Researcher: The target is a WD40 repeat domain-containing protein from Ignavibacteria.

Target sequence: MNLHKRRIVAYIIGKLYTEKEISKVFDKTTSSYNSITGEVTVSRINVYDTEKNELLTGSGDEKGISLYDFTTAKFIDLKISGEYFDGFDYESQKVFYGDIKENTVSFFDFQDSKHHYYIMVNENESITANMGLLI

Starting binder: MEEIFEALFQLVFDLNLPPSDQAEANRRLARAHKVYRDGEDIETFVEAFEEFLDVLAEAIEKKENQ

Co-folded model of the target and the binder:
């Protein structure tokens, strides 16, 4: 899964789990914020990355979610089971898995065999505001 | 060995277990994967991997009886 798609998938997972107003994702690997907008419910997903003009759409139920990436014309299959998830990316032909703890999505991708960590940023809270005392 | 873990995570995904069984299988396999990647001793790895196999075997048996 490429970097930009992984951020959007982590946003979808985090928003479904926390059920909060999440407007940004902090990617700990790149130390960057990404503004992501759209609808995220189990039955209907329409998510747009304003930085890269990337759109993911999808739908599903409690057993699984199918996402479609318009940039690559490839699907992503995703299952969220409590605080755990696993999935398959048809672009990379690789499985991924992880968990959600508080506001952090831990994501392992066999495409690069690395852990990636994504912090869900609440609309009324910012990791920068909380970390501003540490600069 | 990393290829073996990839195949096992693929297998767990493809089995389409009930959500609670899917979560438990993923949790146990992820623990065994972490033990392997951290380079812990063989006894710790065998214990973690056997716990995964037990959960997987039970989930498969339960699914076959449905």
């Amino acid at each position: 899964m490429n970097l930009h798609k992984r951020r959007i998938v982590a946003y979808i997972i985090g928003k479904l789990y926390t059920e909060k107003e999440i407007s940004k994702v902090f990617d700990k690997t790149t130390s960057s914020y990404n503004s992501i907008t759209g609808e995220v419910t189990v039955s209907r997903i329409n998510v747009y990355d304003t930085e890269k003009n990337e759109l993911l759409t999808g739908s599903g139920d409690e057993k699984g979610i199918s996402l479609y990436d318009f940039t690559t014309a490839k699907f992503i299959d995703l299952k969220i089971s409590g605080e755990y998830f696993d999935g398959f990316d048809y672009e990379s032909q690789k499985v991924f898995y992880g968990d959600i703890k508080e506001n952090t999505v831990s994501f392992f991708d066999f495409q690069d065999s690395k852990h990636h960590y994504y912090i869900m940023v609440n609309e009324n809270e910012s990791i920068t505001a909380n970390m501003g005392l540490l600069i | 060995m990393e290829e073996i873990f990839e195949a096992l995570f693929q297998l767990v995904f493809d089995l389409n277990l009930p959500p609670s069984d899917q979560a438990e299988a993923n949790r146990r396999l992820a623990r065994a994967h972490k033990v392997y990647r951290d380079g812990e001793d063989i006894e710790t790895f065998v214990e973690a991997f056997e716990e995964f196999l037990d959960v997987l075997a039970e989930a498969i048996e339960k699914k076959e009886n449905q």

Modeller: Every structure here is computed, and every verdict on binding is a prediction from a modelled interface score, not a measurement.

Researcher: The first step puts isoleucine in place of the binder's Asn26 and lysine in place of Arg27. What happens?

Modeller: Asn26 hydrogen-bonds to target Asp86, and Arg27 rests on target Tyr84. The pair is favored by the calculation and becomes the reference, the design that further edits build on. Lys27 keeps the Tyr84 contact, while Ile26 spans target Tyr84, Phe85 and Asp86. Broader nonpolar coverage of this strand may outweigh the lost bond, though neither edit is isolated.

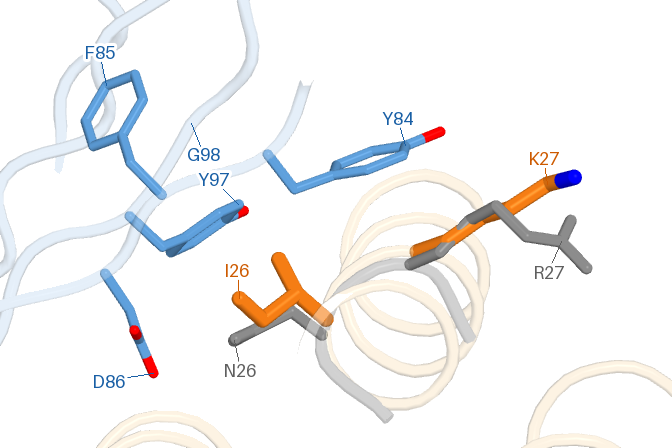
Isoleucine in place of Asn26 and lysine in place of Arg27 near target Tyr84, Phe85 and Asp86, with old side chains gray, new ones orange and target residues blue. In every panel, a dashed line is a polar contact in that particular model; the text goes by what most predictions agree on, which may be fewer bonds.

Researcher: What about tyrosine in place of Phe9 and leucine in place of Lys27?

Modeller: Phe9 sits among target Val95, Tyr97 and Phe110, and Lys27 meets Tyr84. The result is far inferior by the score, with no reliable placement of the binder. A hydroxyl may suit that hydrophobic patch poorly, but the leucine could also be responsible.

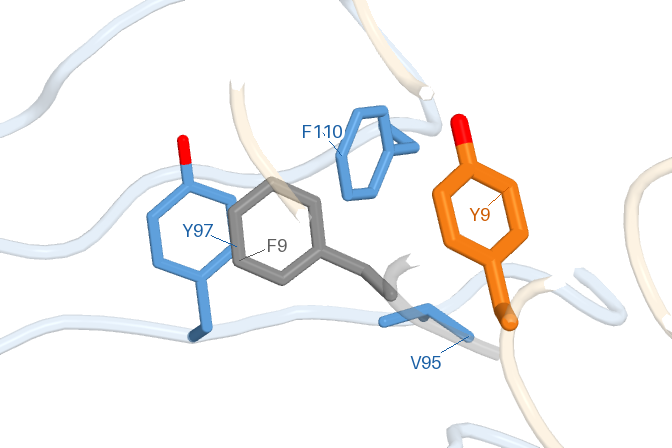
Tyrosine in place of Phe9, beside target Val95, Tyr97 and Phe110.

Researcher: And arginine in place of Gln10, lysine in place of Pro19 and glutamate in place of Arg37?

Modeller: On the target, Gln10 touches Phe88, Pro19 grazes Ser81, and Arg37 meets Phe108 and hydrogen-bonds to the Ser113 backbone. This step is predicted to stabilize the complex, so all three edits join the reference. Arg10 stays on Phe88, Lys19 reaches target Glu62, and Glu37 hydrogen-bonds to target His115. The new polar partners near both ends of the second helix plausibly help.

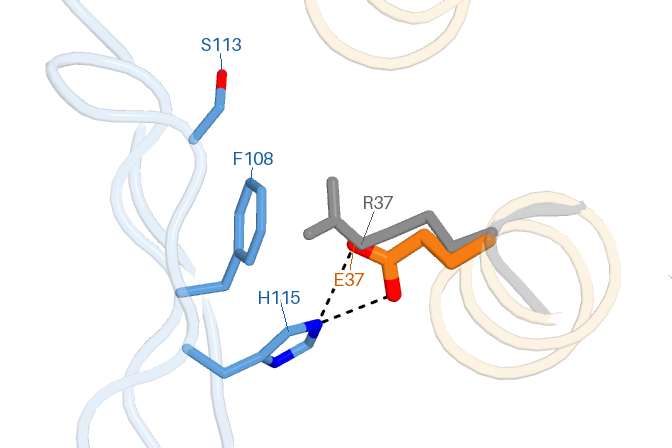
Glutamate in place of Arg37, with target Phe108, Ser113 and His115.

Researcher: Next is valine in place of Ala23, proline in place of Ile26 and tyrosine in place of Lys27.

Modeller: All three old residues touch target Tyr84; Ala23 also meets Ser81, and Ile26 reaches Phe85, Asp86 and now Tyr97. The calculation strongly disfavors the change. Val23 has no lasting contact, Pro26 and Tyr27 touch only Tyr84, and binder Gln22 loses its hydrogen bond to Asp86. Proline probably distorts the second helix.

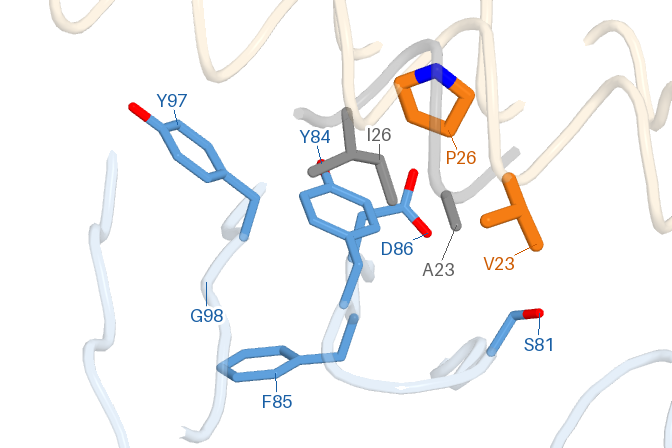
Proline in place of Ile26 and valine in place of Ala23, near target Ser81, Tyr84 and Asp86.

Researcher: How about tryptophan in place of Phe9, glutamate in place of Phe13 and aspartate in place of Asn16?

Modeller: Phe9 occupies the hydrophobic patch. Phe13 covers target Asp77, Lys79, Asp86, Gly87 and Phe88, with a backbone hydrogen bond to Lys79, which the binder's loop residue Asn16 also bonds. By the score, this variant is far inferior. Trp9 retains the patch, but Asp16 only brushes Lys79. Glu13 forms a salt bridge with Lys79 yet lies near Asp86, so repulsion and lost coverage are likely costs.

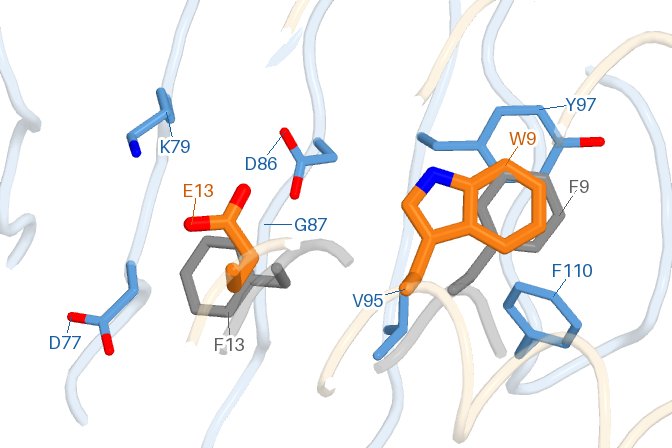
Glutamate in place of Phe13 and tryptophan in place of Phe9, near target Lys79, Asp86 and Tyr97.

Researcher: What follows from glutamate in place of Arg10 and histidine in place of Phe13?

Modeller: Both old residues touch target Phe88, with Phe13 also covering the Lys79 and Asp86 area. The score is essentially unchanged, and the reference stays. Glu10 makes only glancing contact. His13 loses Phe88 but keeps the other partners and hydrogen-bonds to Asp86, suggesting that a polar ring can suit this charged surface.

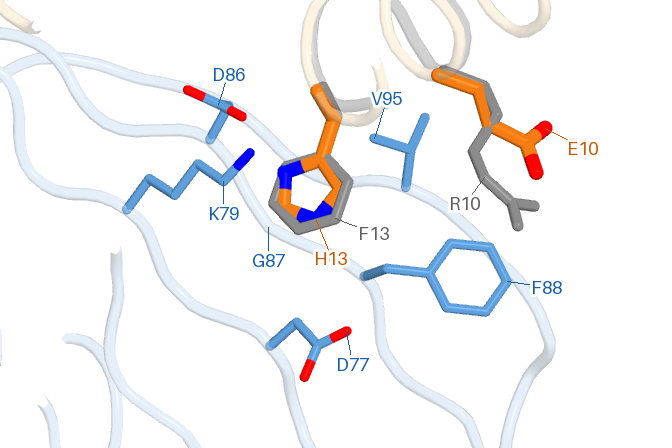
Histidine in place of Phe13 and glutamate in place of Arg10, near target Lys79, Asp86 and Phe88.

Researcher: Consider tyrosine in place of Phe5, aspartate in place of Glu6 and threonine in place of Glu37.

Modeller: Phe5 and Glu6 lie against target Phe110, Glu6 forms a salt bridge with target Lys94, and Glu37 bonds to His115. The combination is heavily disfavored by the calculation and yields no dependable arrangement. Aspartate may be too short to serve both of Glu6's partners, though the other edits could contribute.

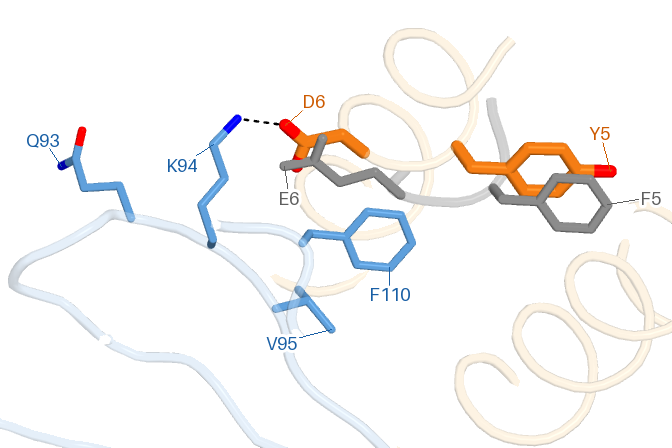
Aspartate in place of Glu6 and tyrosine in place of Phe5, by target Lys94 and Phe110.

Researcher: And leucine in place of Phe13, methionine in place of Ala23 and leucine in place of Ile26?

Modeller: The originals cover the target strands around Lys79, Ser81, Tyr84 and Asp86. This step is predicted to destabilize the complex greatly. The binder's position becomes uncertain, so contacts cannot explain it, but hydrophobic character alone seems insufficient.

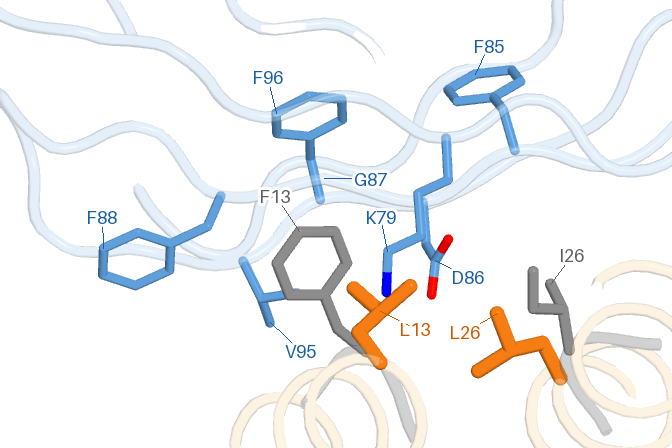
Leucine in place of both Phe13 and Ile26, overlaid on the reference pose near target Lys79, Phe85 and Asp86.

Researcher: What about methionine in place of Phe9, with leucine in place of Lys27?

Modeller: Phe9 contacts the target's Tyr97 and Phe110 rings, and Lys27 its Tyr84 ring. The pair comes out far inferior by the score, without a trustworthy docking. Losing aromatic packing could matter, but both Leu27 variants also alter position 9, so the effects remain entangled.

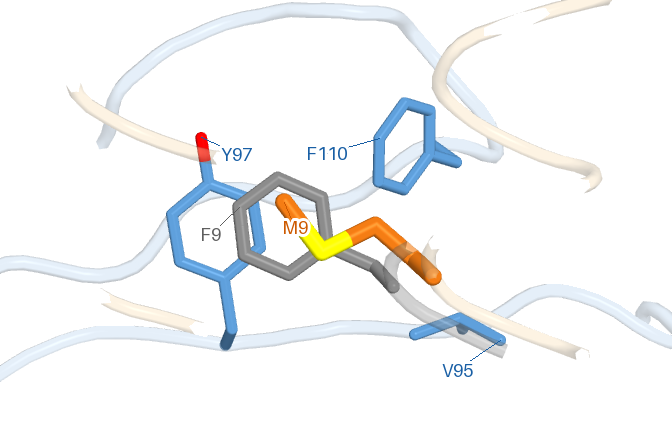
Methionine in place of Phe9, among target Val95, Tyr97 and Phe110.

Researcher: Suppose we have valine in place of Glu6, aspartate in place of Asn16 and threonine in place of Ala23.

Modeller: On the target, Glu6 meets Lys94 and Phe110, Asn16 bonds to Lys79, and Ala23 touches Ser81 and Tyr84. The calculation disfavors this by a wide margin. Asp16 gains salt bridges to target Lys63 and Lys79, and Thr23 bonds to the Ser81 backbone. However, Val6 loses Lys94 and binder Phe13 loses Phe88, which may outweigh those gains.

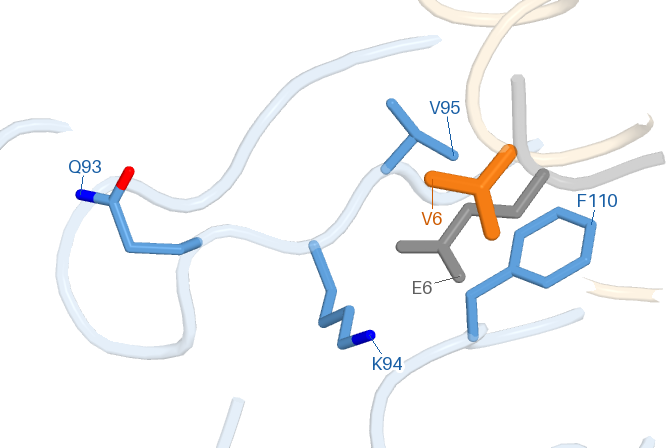
Valine in place of Glu6, beside target Lys94 and Phe110.

Researcher: Next, methionine in place of Glu2, aspartate in place of Glu6 and tyrosine in place of Arg10?

Modeller: Glu2 and Glu6 touch target Phe110, Glu6 pairs with Lys94, and Arg10 leans on Phe88. A large destabilization is predicted, and no clear binding mode emerges. The shorter acid at position 6 is again a possible cause.

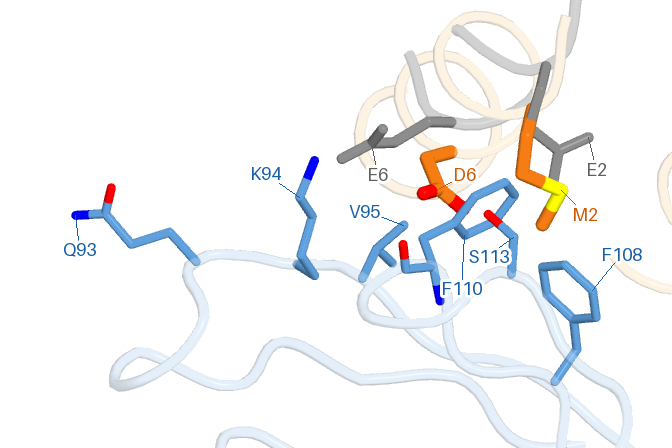
Aspartate in place of Glu6 and methionine in place of Glu2, laid onto the reference pose near target Lys94 and Phe110.

Researcher: What if aspartate in place of Glu6 comes with valine in place of His33?

Modeller: Glu6 has its Lys94 salt bridge, while His33 hydrogen-bonds to target Tyr97 and touches Phe108 and Phe110. This too is far inferior by the score, with the geometry unresolved. Every Asp6 variant fares badly, hinting that reach matters as well as charge, although here the histidine ring is also lost.

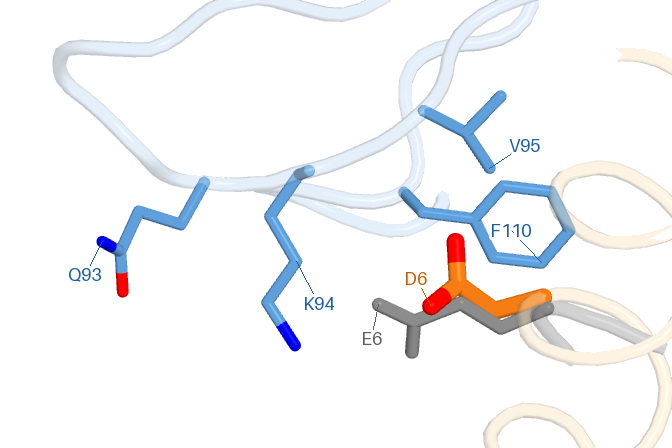
Aspartate in place of Glu6, superimposed on the reference pose by target Lys94 and Phe110.

Researcher: How do histidine in place of Phe5, methionine in place of Phe9 and glutamate in place of Ile26 fare?

Modeller: Both phenylalanines contact target Phe110, and Ile26 lies along Tyr84, Phe85 and Asp86. The set is strongly disfavored by the calculation. Without a credible pose, I can only infer that it weakens nonpolar packing and brings a negative charge near Asp86.

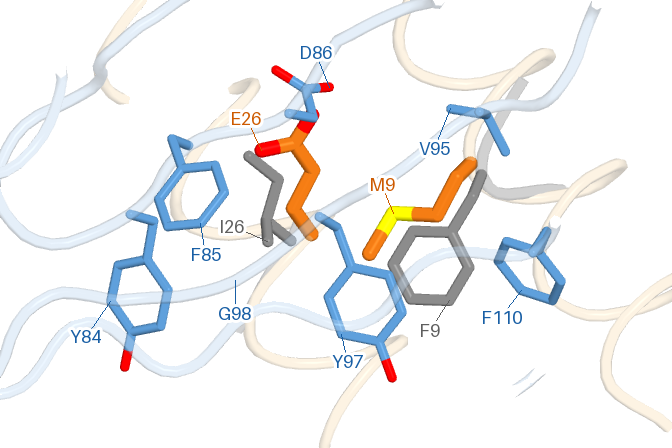
Glutamate in place of Ile26 and methionine in place of Phe9, overlaid on the reference pose near target Tyr84, Asp86 and Tyr97.

Researcher: And aspartate in place of Glu2, leucine in place of Phe9 and arginine in place of Glu37?

Modeller: Glu2 touches target Phe110, Phe9 spans Val95, Tyr97 and Phe110, and Glu37 bonds to His115. These edits are predicted to destabilize the complex substantially. Asp2 has no persistent partner, Leu9 misses Val95, and Arg37 trades His115 for Phe108. The losses probably add up.

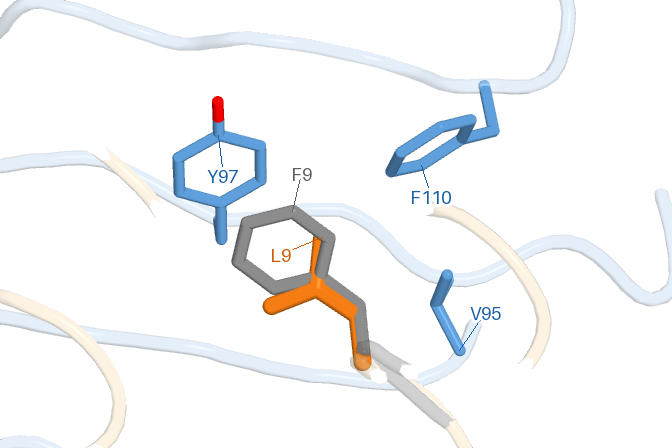
Leucine in place of Phe9, with target Val95, Tyr97 and Phe110.

Researcher: What about threonine in place of Ala23 and phenylalanine in place of His33?

Modeller: Ala23 meets target Ser81 and Tyr84, and His33 sits among Tyr97, Phe108 and Phe110. The variant is inferior by the score, though less severely than in the previous step. Thr23 adds a bond to the Ser81 backbone, while Phe33 keeps its aromatic neighbours but loses the Tyr97 hydrogen bond. That loss, or reduced packing by the binder's first helix, may explain it.

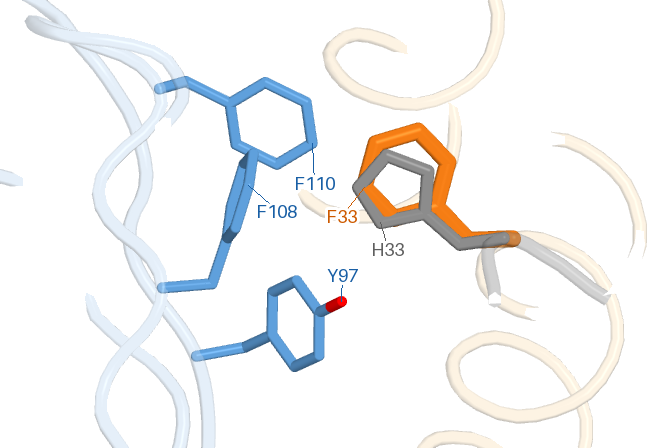
Phenylalanine in place of His33, among target Tyr97, Phe108 and Phe110.

Researcher: Take aspartate in place of Phe5, threonine in place of Ala23 and glutamate in place of Ala30.

Modeller: Phe5 rests on target Phe110, Ala23 on Ser81 and Tyr84, and Ala30 on Tyr97. The calculation sharply disfavors this step and cannot place the binder reliably. Acids probably suit those aromatic contacts poorly, and glutamate may crowd alanine's space.

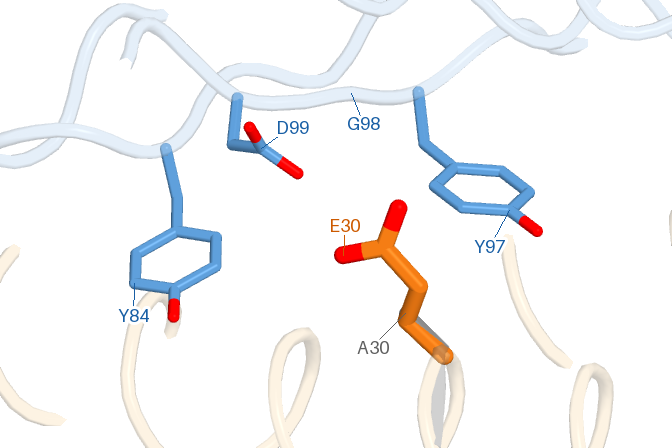
Glutamate in place of Ala30, laid onto the reference pose near target Tyr84, Tyr97 and Asp99.

Researcher: Then asparagine in place of Phe5, leucine in place of Phe9 and isoleucine in place of Arg10?

Modeller: The two rings share target Phe110, and Arg10 contacts Phe88. By the score the result is far inferior, and its orientation is uncertain. Removing both rings plausibly undermines the first helix's packing against the target.

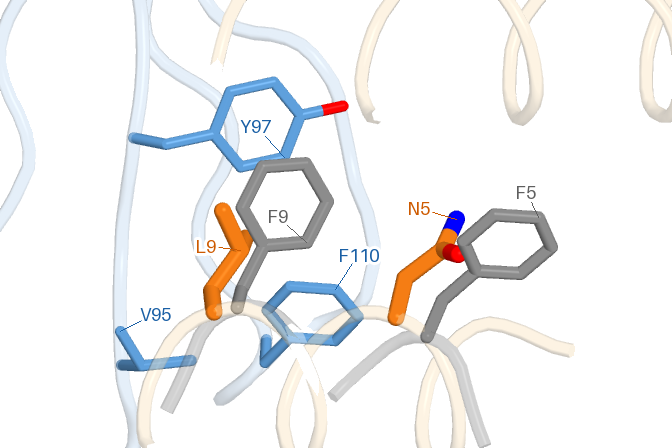
Leucine in place of Phe9 and asparagine in place of Phe5, superimposed on the reference pose by target Val95, Tyr97 and Phe110.

Researcher: And leucine in place of Phe5, tyrosine in place of Phe9 and tryptophan in place of Phe13?

Modeller: These phenylalanines cover the target from Phe110 across to Lys79. Replacing them is predicted to destabilize the complex severely, leaving no convincing pose. Ring size and shape may matter, but no single edit can be blamed.

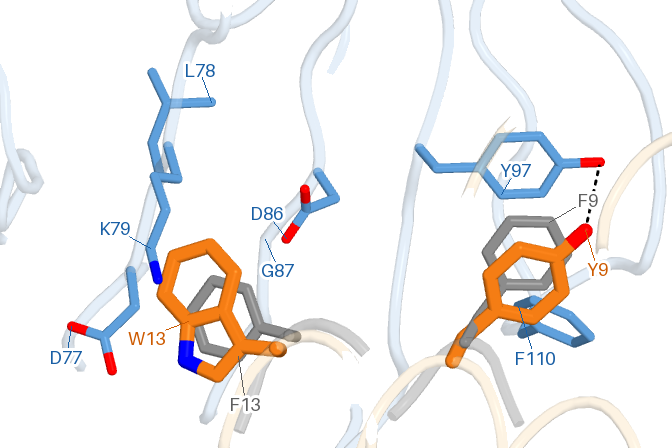
Tryptophan in place of Phe13 and tyrosine in place of Phe9, near target Lys79, Asp86, Tyr97 and Phe110.

Researcher: Which design is best overall?

Modeller: The reference from the third step, carrying Arg10, Lys19, Ile26, Lys27 and Glu37. It is far superior to the start by the score, and its interface is confidently predicted.

Final binder: MEEIFEALFRLVFDLNLPKSDQAEAIKRLARAHKVYEDGEDIETFVEAFEEFLDVLAEAIEKKENQ

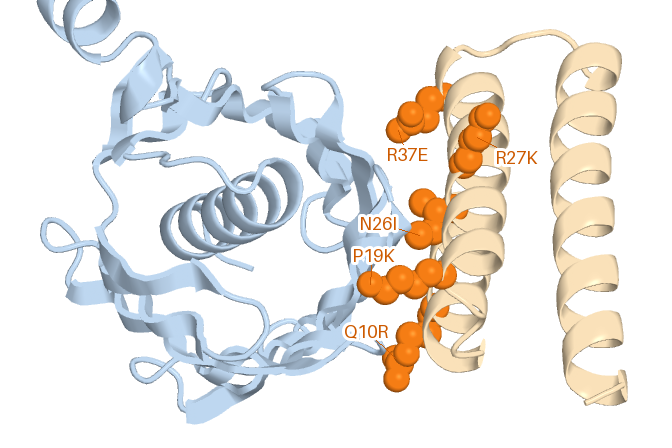
The whole final complex, with the target pale blue, the binder pale orange and side chains that differ from the start as orange spheres.

Researcher: What does this target want from a binder?

Modeller: The edits come in groups, so each preference is an inference. On the binder's first helix, the predictions favor Phe5 and Phe9 against the hydrophobic patch around target Phe110, and Glu6 reaching target Lys94. Position 13 suits a single ring over target Lys79 and Asp86, with histidine apparently tolerated as well as phenylalanine.

On the second helix, they favor small residues at 23 and 30, isoleucine at 26 along the target's Tyr84 strand with Lys27 beside it, and His33 both packing against and bonding to target Tyr97. Near the ends, Lys19 and Glu37 find target Glu62 and His115.

They argue against replacing Phe9, shortening Glu6, putting proline within the second helix, or placing acids against the target's aromatic patch or beside its Asp86. Extra polar bonds do not appear to repay the loss of these central contacts.